Biochemist: The binder covers a mostly helical surface of a DUF2249 domain-containing protein from Pseudomonadota.

The target sequence is: MHTPGSDPAGHRAAPGGAGKRWTEADGIHIDVRGLPAPEPLVAILELVGSIRDATPVIAHLDRDPTMLYPELAELGWSAEPIDGAPGEVRLRLAPAS

The starting nanobody, numbered sequentially along its chain, is: QLQLVESGGGLVQPGGSLRLSCEASGFTISDFDSGWYRQAPGKQRELVAIIFPTGNPAWADSVKGRFTISRDNAKNTVYLQMNSLRPEDTAIYYCAKNGRSLDSGGKIQWGKGTPVTVSS

In silico complex, binder last:
Amino acid sequence: MHTPGSDPAGHRAAPGGAGKRWTEADGIHIDVRGLPAPEPLVAILELVGSIRDATPVIAHLDRDPTMLYPELAELGWSAEPIDGAPGEVRLRLAPAS
Amino acid sequence: QLQLVESGGGLVQPGGSLRLSCEASGFTISDFDSGWYRQAPGKQRELVAIIFPTGNPAWADSVKGRFTISRDNAKNTVYLQMNSLRPEDTAIYYCAKNGRSLDSGGKIQWGKGTPVTVSS
Repeated sequence: MHTPGSDPAGHRAAPGGAGKRWTEADGIHIDVRGLPAPEPLVAILELVGSIRDATPVIAHLDRDPTMLYPELAELGWSAEPIDGAPGEVRLRLAPAS
Repeated sequence: QLQLVESGGGLVQPGGSLRLSCEASGFTISDFDSGWYRQAPGKQRELVAIIFPTGNPAWADSVKGRFTISRDNAKNTVYLQMNSLRPEDTAIYYCAKNGRSLDSGGKIQWGKGTPVTVSS
């Protein structure tokens, strides 16, 4: 895995649907912190690939997901770092303009 | 109609190698995230390696540097080359198709599995 997580085997949600999701006014949030690599990457891409409108995704991660960016570009999406909690990497993902 | 058929599993000694194959039918495998999961007895199924439509791979830390995932689009087949095998790699290995779209409802499609046993 390119983005290791803590206790990876024992805490995985269903494959492809991992991460905690909720909606706020700024978009659909997905929290993949604590998930073993490559689950954060897979979960974010599955969510992004399911969106049919311009709704942004707010991703909460343990570290900079360098492998994510080329895959987002393939889908026509961009990533912008935004302020997060201490120790958090937070990205706003949206269709590229 | 959609099928994933794994092959190449078996019994191998520690330090040995195996190559798993997963032939897809009924759809074009390169349109999807696809790859390999494994499940050891008494454990949850875990993601081992995935290859994206771009051809870029990702894999679990436990197999990094030992396993290689690849795809042959002409054969509609995904491969897992497993080198430097350890007893801890003993599991049933499942080919899987993930989606980047709502066509699968976000659910992974699974093959039947191919058992791999690493034992001296």

How do they meet?

Structural biologist: The binder's CDR2 lies against hydrophobic side chains and the acidic E71 and E74 of the target, while CDR3 reaches target S50, R52, E71 and L75. All structures and outcomes here are computed, with no experimental check.

Biochemist: The first step is R100N in CDR3. The arginine forms a salt bridge with target E71 and rests against L75. What happens?

Structural biologist: The variant is predicted to bind more weakly and cannot be placed reliably. Asparagine probably lacks the reach and charge to pair with the glutamate.

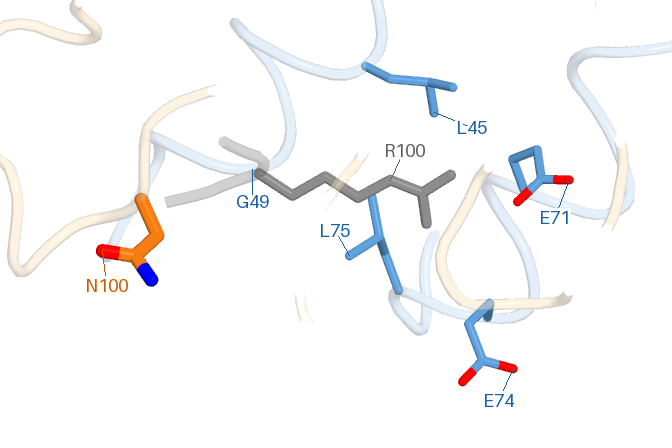
R100N near target L45, E71, E74 and L75, with the old side chain gray, the new one orange and target residues blue. Only one of the repeated predictions is pictured each time, with dashes for its possible hydrogen bonds; the text counts only contacts that most of the models share.

Biochemist: And N98Y, where the CDR3 asparagine only grazes target V42?

Structural biologist: It is expected to be a weaker binder, with no dependable pose. The ring may be too bulky here. The starting design remains the parent sequence.

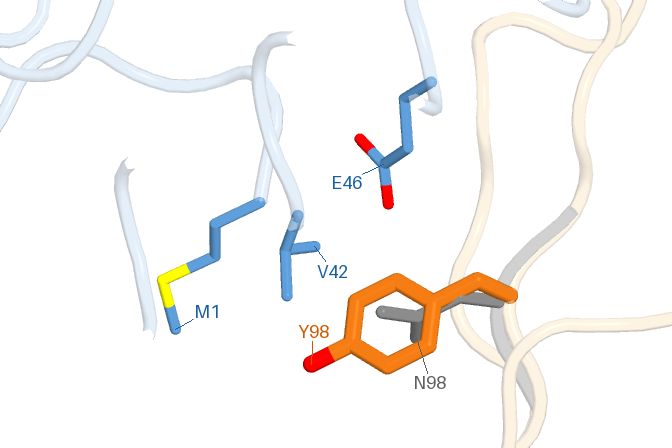
N98Y with target M1, V42 and E46.

Biochemist: Next is S101D/L102Y/G105A in CDR3. S101 brushes target G49, L102 lies against target S50 and R52, and G105 has no steady contact.

Structural biologist: This is predicted to bind much more tightly and becomes the parent sequence. The pose shifts. Y102 keeps the leucine's contacts and adds a backbone-to-backbone hydrogen bond with target G49. A105 settles against target G49 and S50, which D101 only skims. This step alone cannot divide the credit.

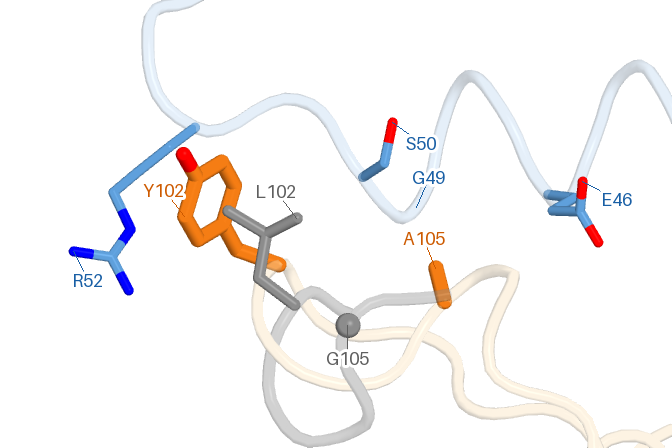
L102Y and G105A with target E46, G49, S50 and R52.

Biochemist: What about R100I, replacing the arginine that meets target E71 and L75?

Structural biologist: Predicted binding is much weaker, and the placement is uncertain. Like asparagine, isoleucine cannot form the salt bridge, and hydrophobicity apparently does not compensate.

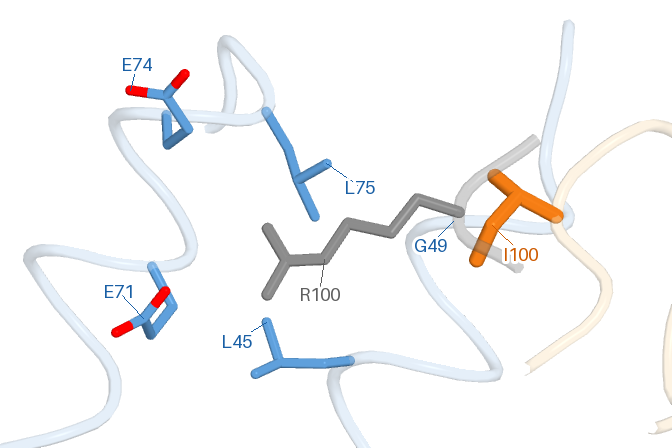
R100I with target L45, E71, E74 and L75.

Biochemist: In CDR2, F52 sits against target L41, L45 and E71. How does F52Q fare?

Structural biologist: It is expected to be a much weaker binder, without a clear pose. A polar amide is probably a poor partner for the leucines.

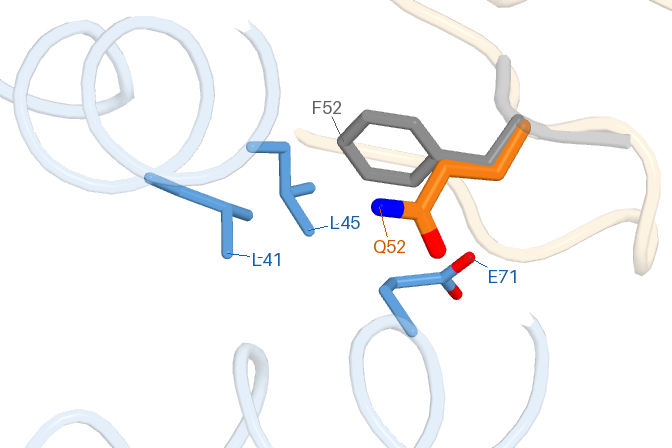
F52Q with target L41, L45 and E71.

Biochemist: Y102L restores leucine where tyrosine bonds to the backbone of target G49 and contacts S50 and R52. What follows?

Structural biologist: It is predicted to bind more weakly. The pose shifts but those contacts survive, so they do not explain the loss. Perhaps a flat ring fits this surface better.

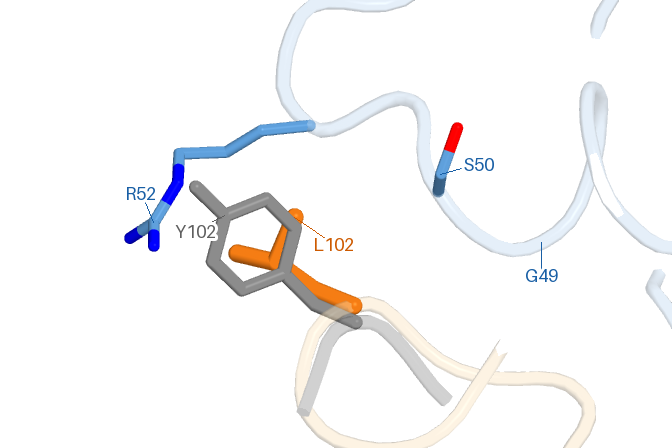
Y102L with target G49, S50 and R52.

Biochemist: And F52V, replacing the ring against target L41, L45 and E71?

Structural biologist: Much weaker binding is predicted, with no reliable placement. Valine is hydrophobic but short, suggesting that the ring's size matters too.

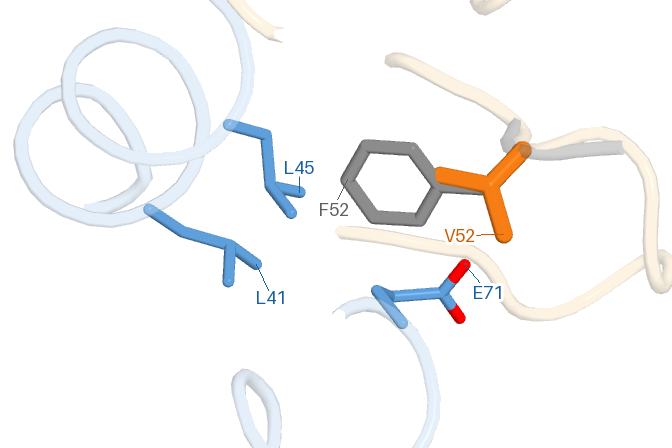
F52V with target L41, L45 and E71.

Biochemist: W59 in CDR2 makes only glancing contact with target A37 and P38. What does W59V do?

Structural biologist: It is expected to be a stronger binder, so V59 joins the parent sequence. Valine makes the same faint contacts, leaving the gain unexplained.

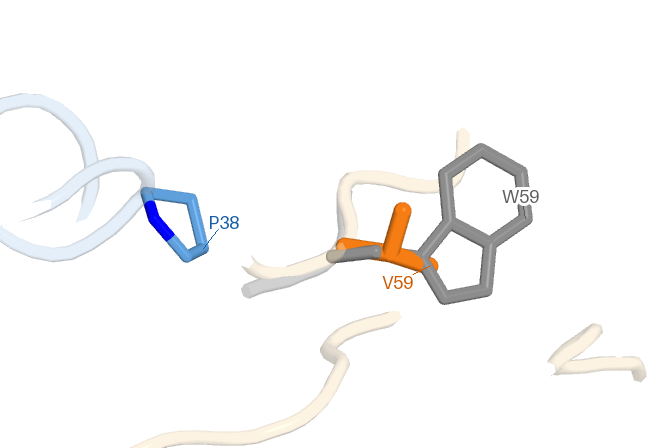
W59V with target P38.

Biochemist: Now F52D/R100P/A105T. F52 contacts target L41, L45 and E71, R100 meets target E71 and L75, and A105 rests on target E46, G49 and S50.

Structural biologist: The variant is predicted to bind much more weakly and has no trustworthy pose. Losing the ring and the arginine could each contribute, and the threonine cannot be judged separately.

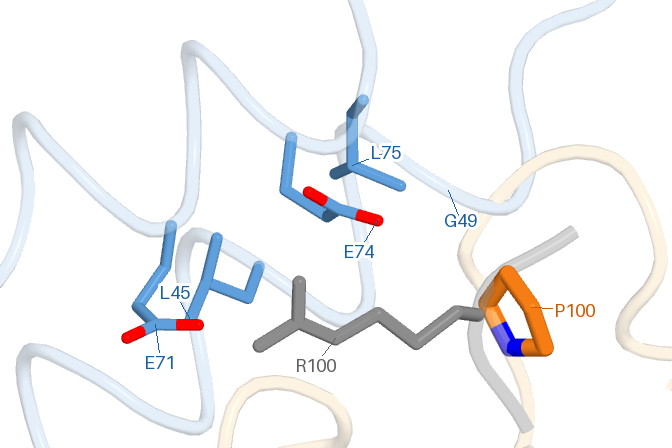
R100P with target L45, E71, E74 and L75.

Biochemist: What of P57G/V59Q/A105L? In CDR2, P57 grazes target M67 and V59 grazes target A37 and P38, while A105 sits on target E46, G49 and S50.

Structural biologist: A much weaker binder is expected, and its position is unresolved. Leucine might crowd the target helix, or glycine might loosen CDR2, but no substitution is isolated.

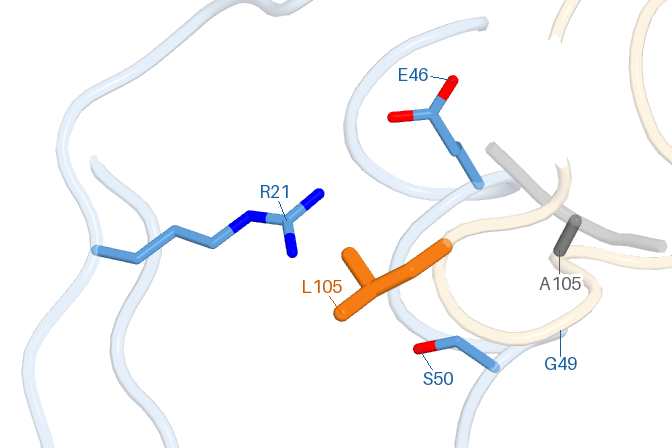
A105L with target R21, E46, G49 and S50.

Biochemist: And A58L, where the CDR2 alanine lies against target P38?

Structural biologist: It is predicted to bind much more weakly, with no convincing pose. There is probably room for little more than a methyl group.

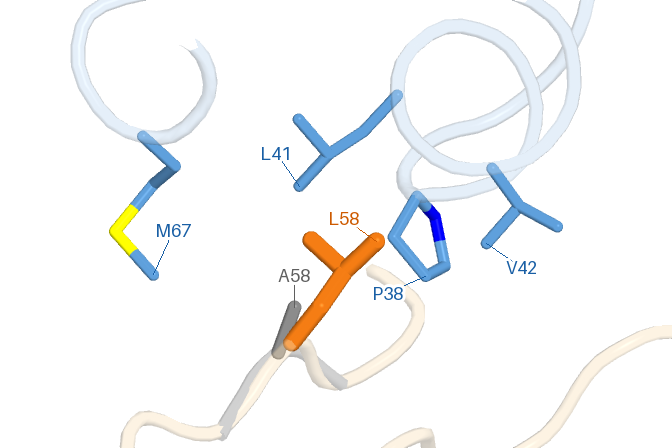
A58L with target P38, L41, V42 and M67.

Biochemist: P53 in CDR2 has no lasting contact with the target. How does P53R compare?

Structural biologist: It is predicted to bind much more tightly and becomes the parent sequence. R53 lies against target E74 and forms a salt bridge with it. Binder R100 gains packing against target E71, while framework L47 loses contact with target V42. A second positive charge at this acidic patch likely explains the gain.

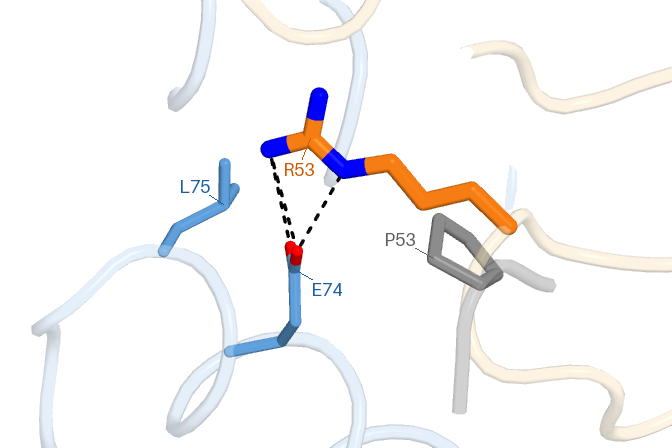
P53R with target E74 and L75.

Biochemist: Consider T54S/V59Y/Y102D. T54 in CDR2 hydrogen-bonds to target E71 and presses on E71 and E74. V59 skims target A37 and P38, and Y102 meets target G49, S50 and R52.

Structural biologist: This is expected to be a much weaker binder. S54 keeps the hydrogen bond but loses the packing, Y59 stays peripheral, and D102 trades the tyrosine's contacts for a salt bridge with target R52. Binder N98 loses a hydrogen bond to target E46, and binder R100 and A105 lose packing against target E71 and E46, respectively. Together, the losses seem to outweigh the new charge pair.

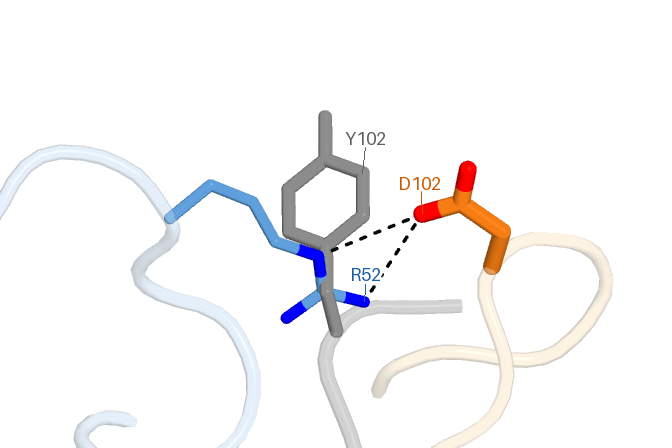
Y102D with target R52.

Biochemist: In the parent sequence, N98 now rests against target E46 and hydrogen-bonds to it. What about N98D?

Structural biologist: It is predicted to bind much more weakly. Aspartate puts a negative charge beside that glutamate, probably repelling it. Binder R53 also loses its salt bridge, and R100 loses its packing against target E71 and a hydrogen bond to that residue's backbone.

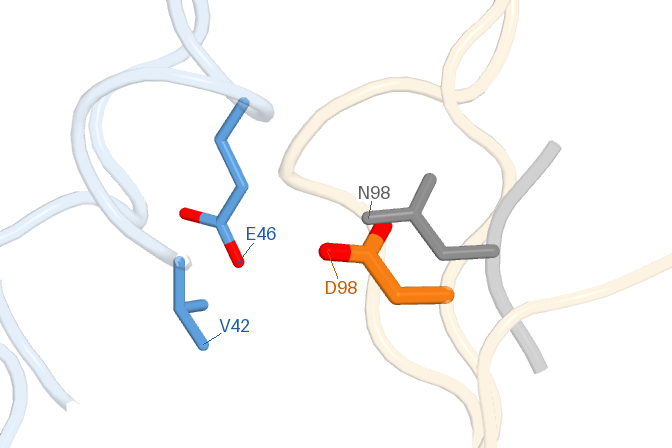
N98D with target V42 and E46.

Biochemist: And Y102H, at the tyrosine contacting target G49, S50 and R52?

Structural biologist: It is predicted to bind about as tightly, so tyrosine stays. Histidine preserves the backbone hydrogen bond and the packing, consistent with a preference for a flat ring.

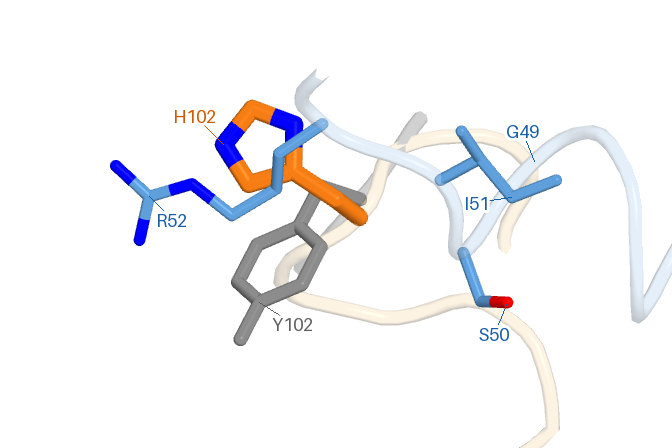
Y102H with target G49, S50, I51 and R52.

Biochemist: What does V59I do, given valine's light contact with target A37 and P38?

Structural biologist: Expected binding is essentially unchanged, and valine stays. Isoleucine brushes only target P38. Binder D61 gains a salt bridge with target R63, without evident benefit.

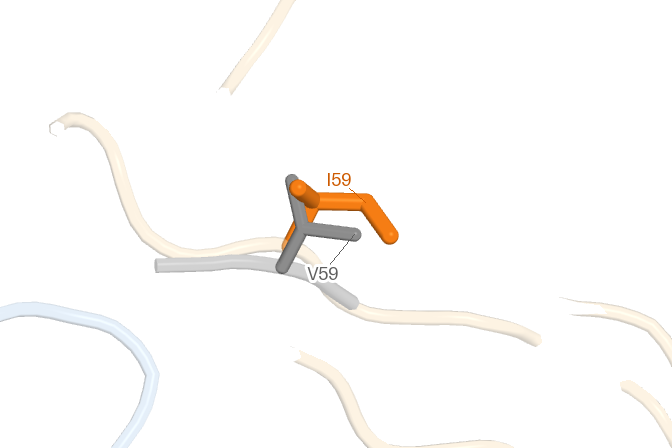
V59I, with no target residue close enough to be drawn.

Biochemist: A105G removes the methyl group lying against target E46, G49 and S50. What is the result?

Structural biologist: It is expected to be a weaker binder, so alanine stays. Glycine makes no steady contact, although binder L47 regains target V42. This suggests that the methyl group contributes to the earlier CDR3 gain.

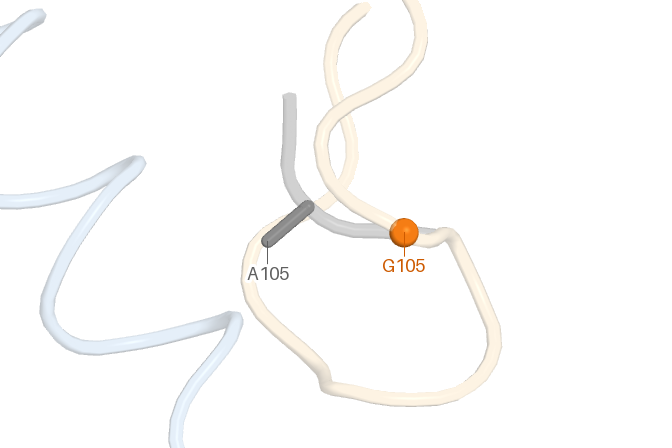
A105G, with no target residue near enough to be shown.

Biochemist: Which design comes out best?

Structural biologist: The one carrying P53R/W59V/S101D/L102Y/G105A, which has a confidently modelled interface and is predicted to bind much more tightly than the start.

Its sequence is: QLQLVESGGGLVQPGGSLRLSCEASGFTISDFDSGWYRQAPGKQRELVAIIFRTGNPAVADSVKGRFTISRDNAKNTVYLQMNSLRPEDTAIYYCAKNGRDYDSAGKIQWGKGTPVTVSS

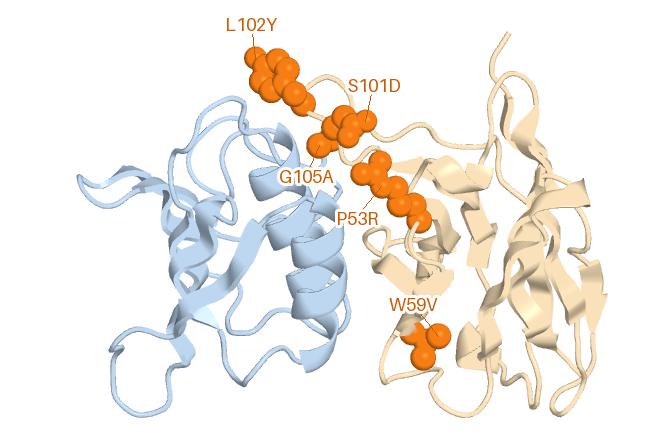
The whole final complex, with the target pale blue, the binder pale orange and side chains that differ from the start as orange spheres.

Biochemist: So what does this target want from a binder?

Structural biologist: The predictions favor arginines at binder positions 53 and 100 facing target E71 and E74, with binder T54 and N56 hydrogen-bonding to that E71. They favor phenylalanine at 52 against target L41 and L45, neutral asparagine at 98 beside target E46, and tyrosine or histidine at 102 over target S50 and R52. Alanine suits binder positions 58 and 105, and valine or isoleucine suits the peripheral position 59. They argue against removing the binder's charge at 100, replacing its ring at 52 with a small or polar side chain, adding bulk at 58 or 98, placing an acid at 98, or trimming 105 to glycine.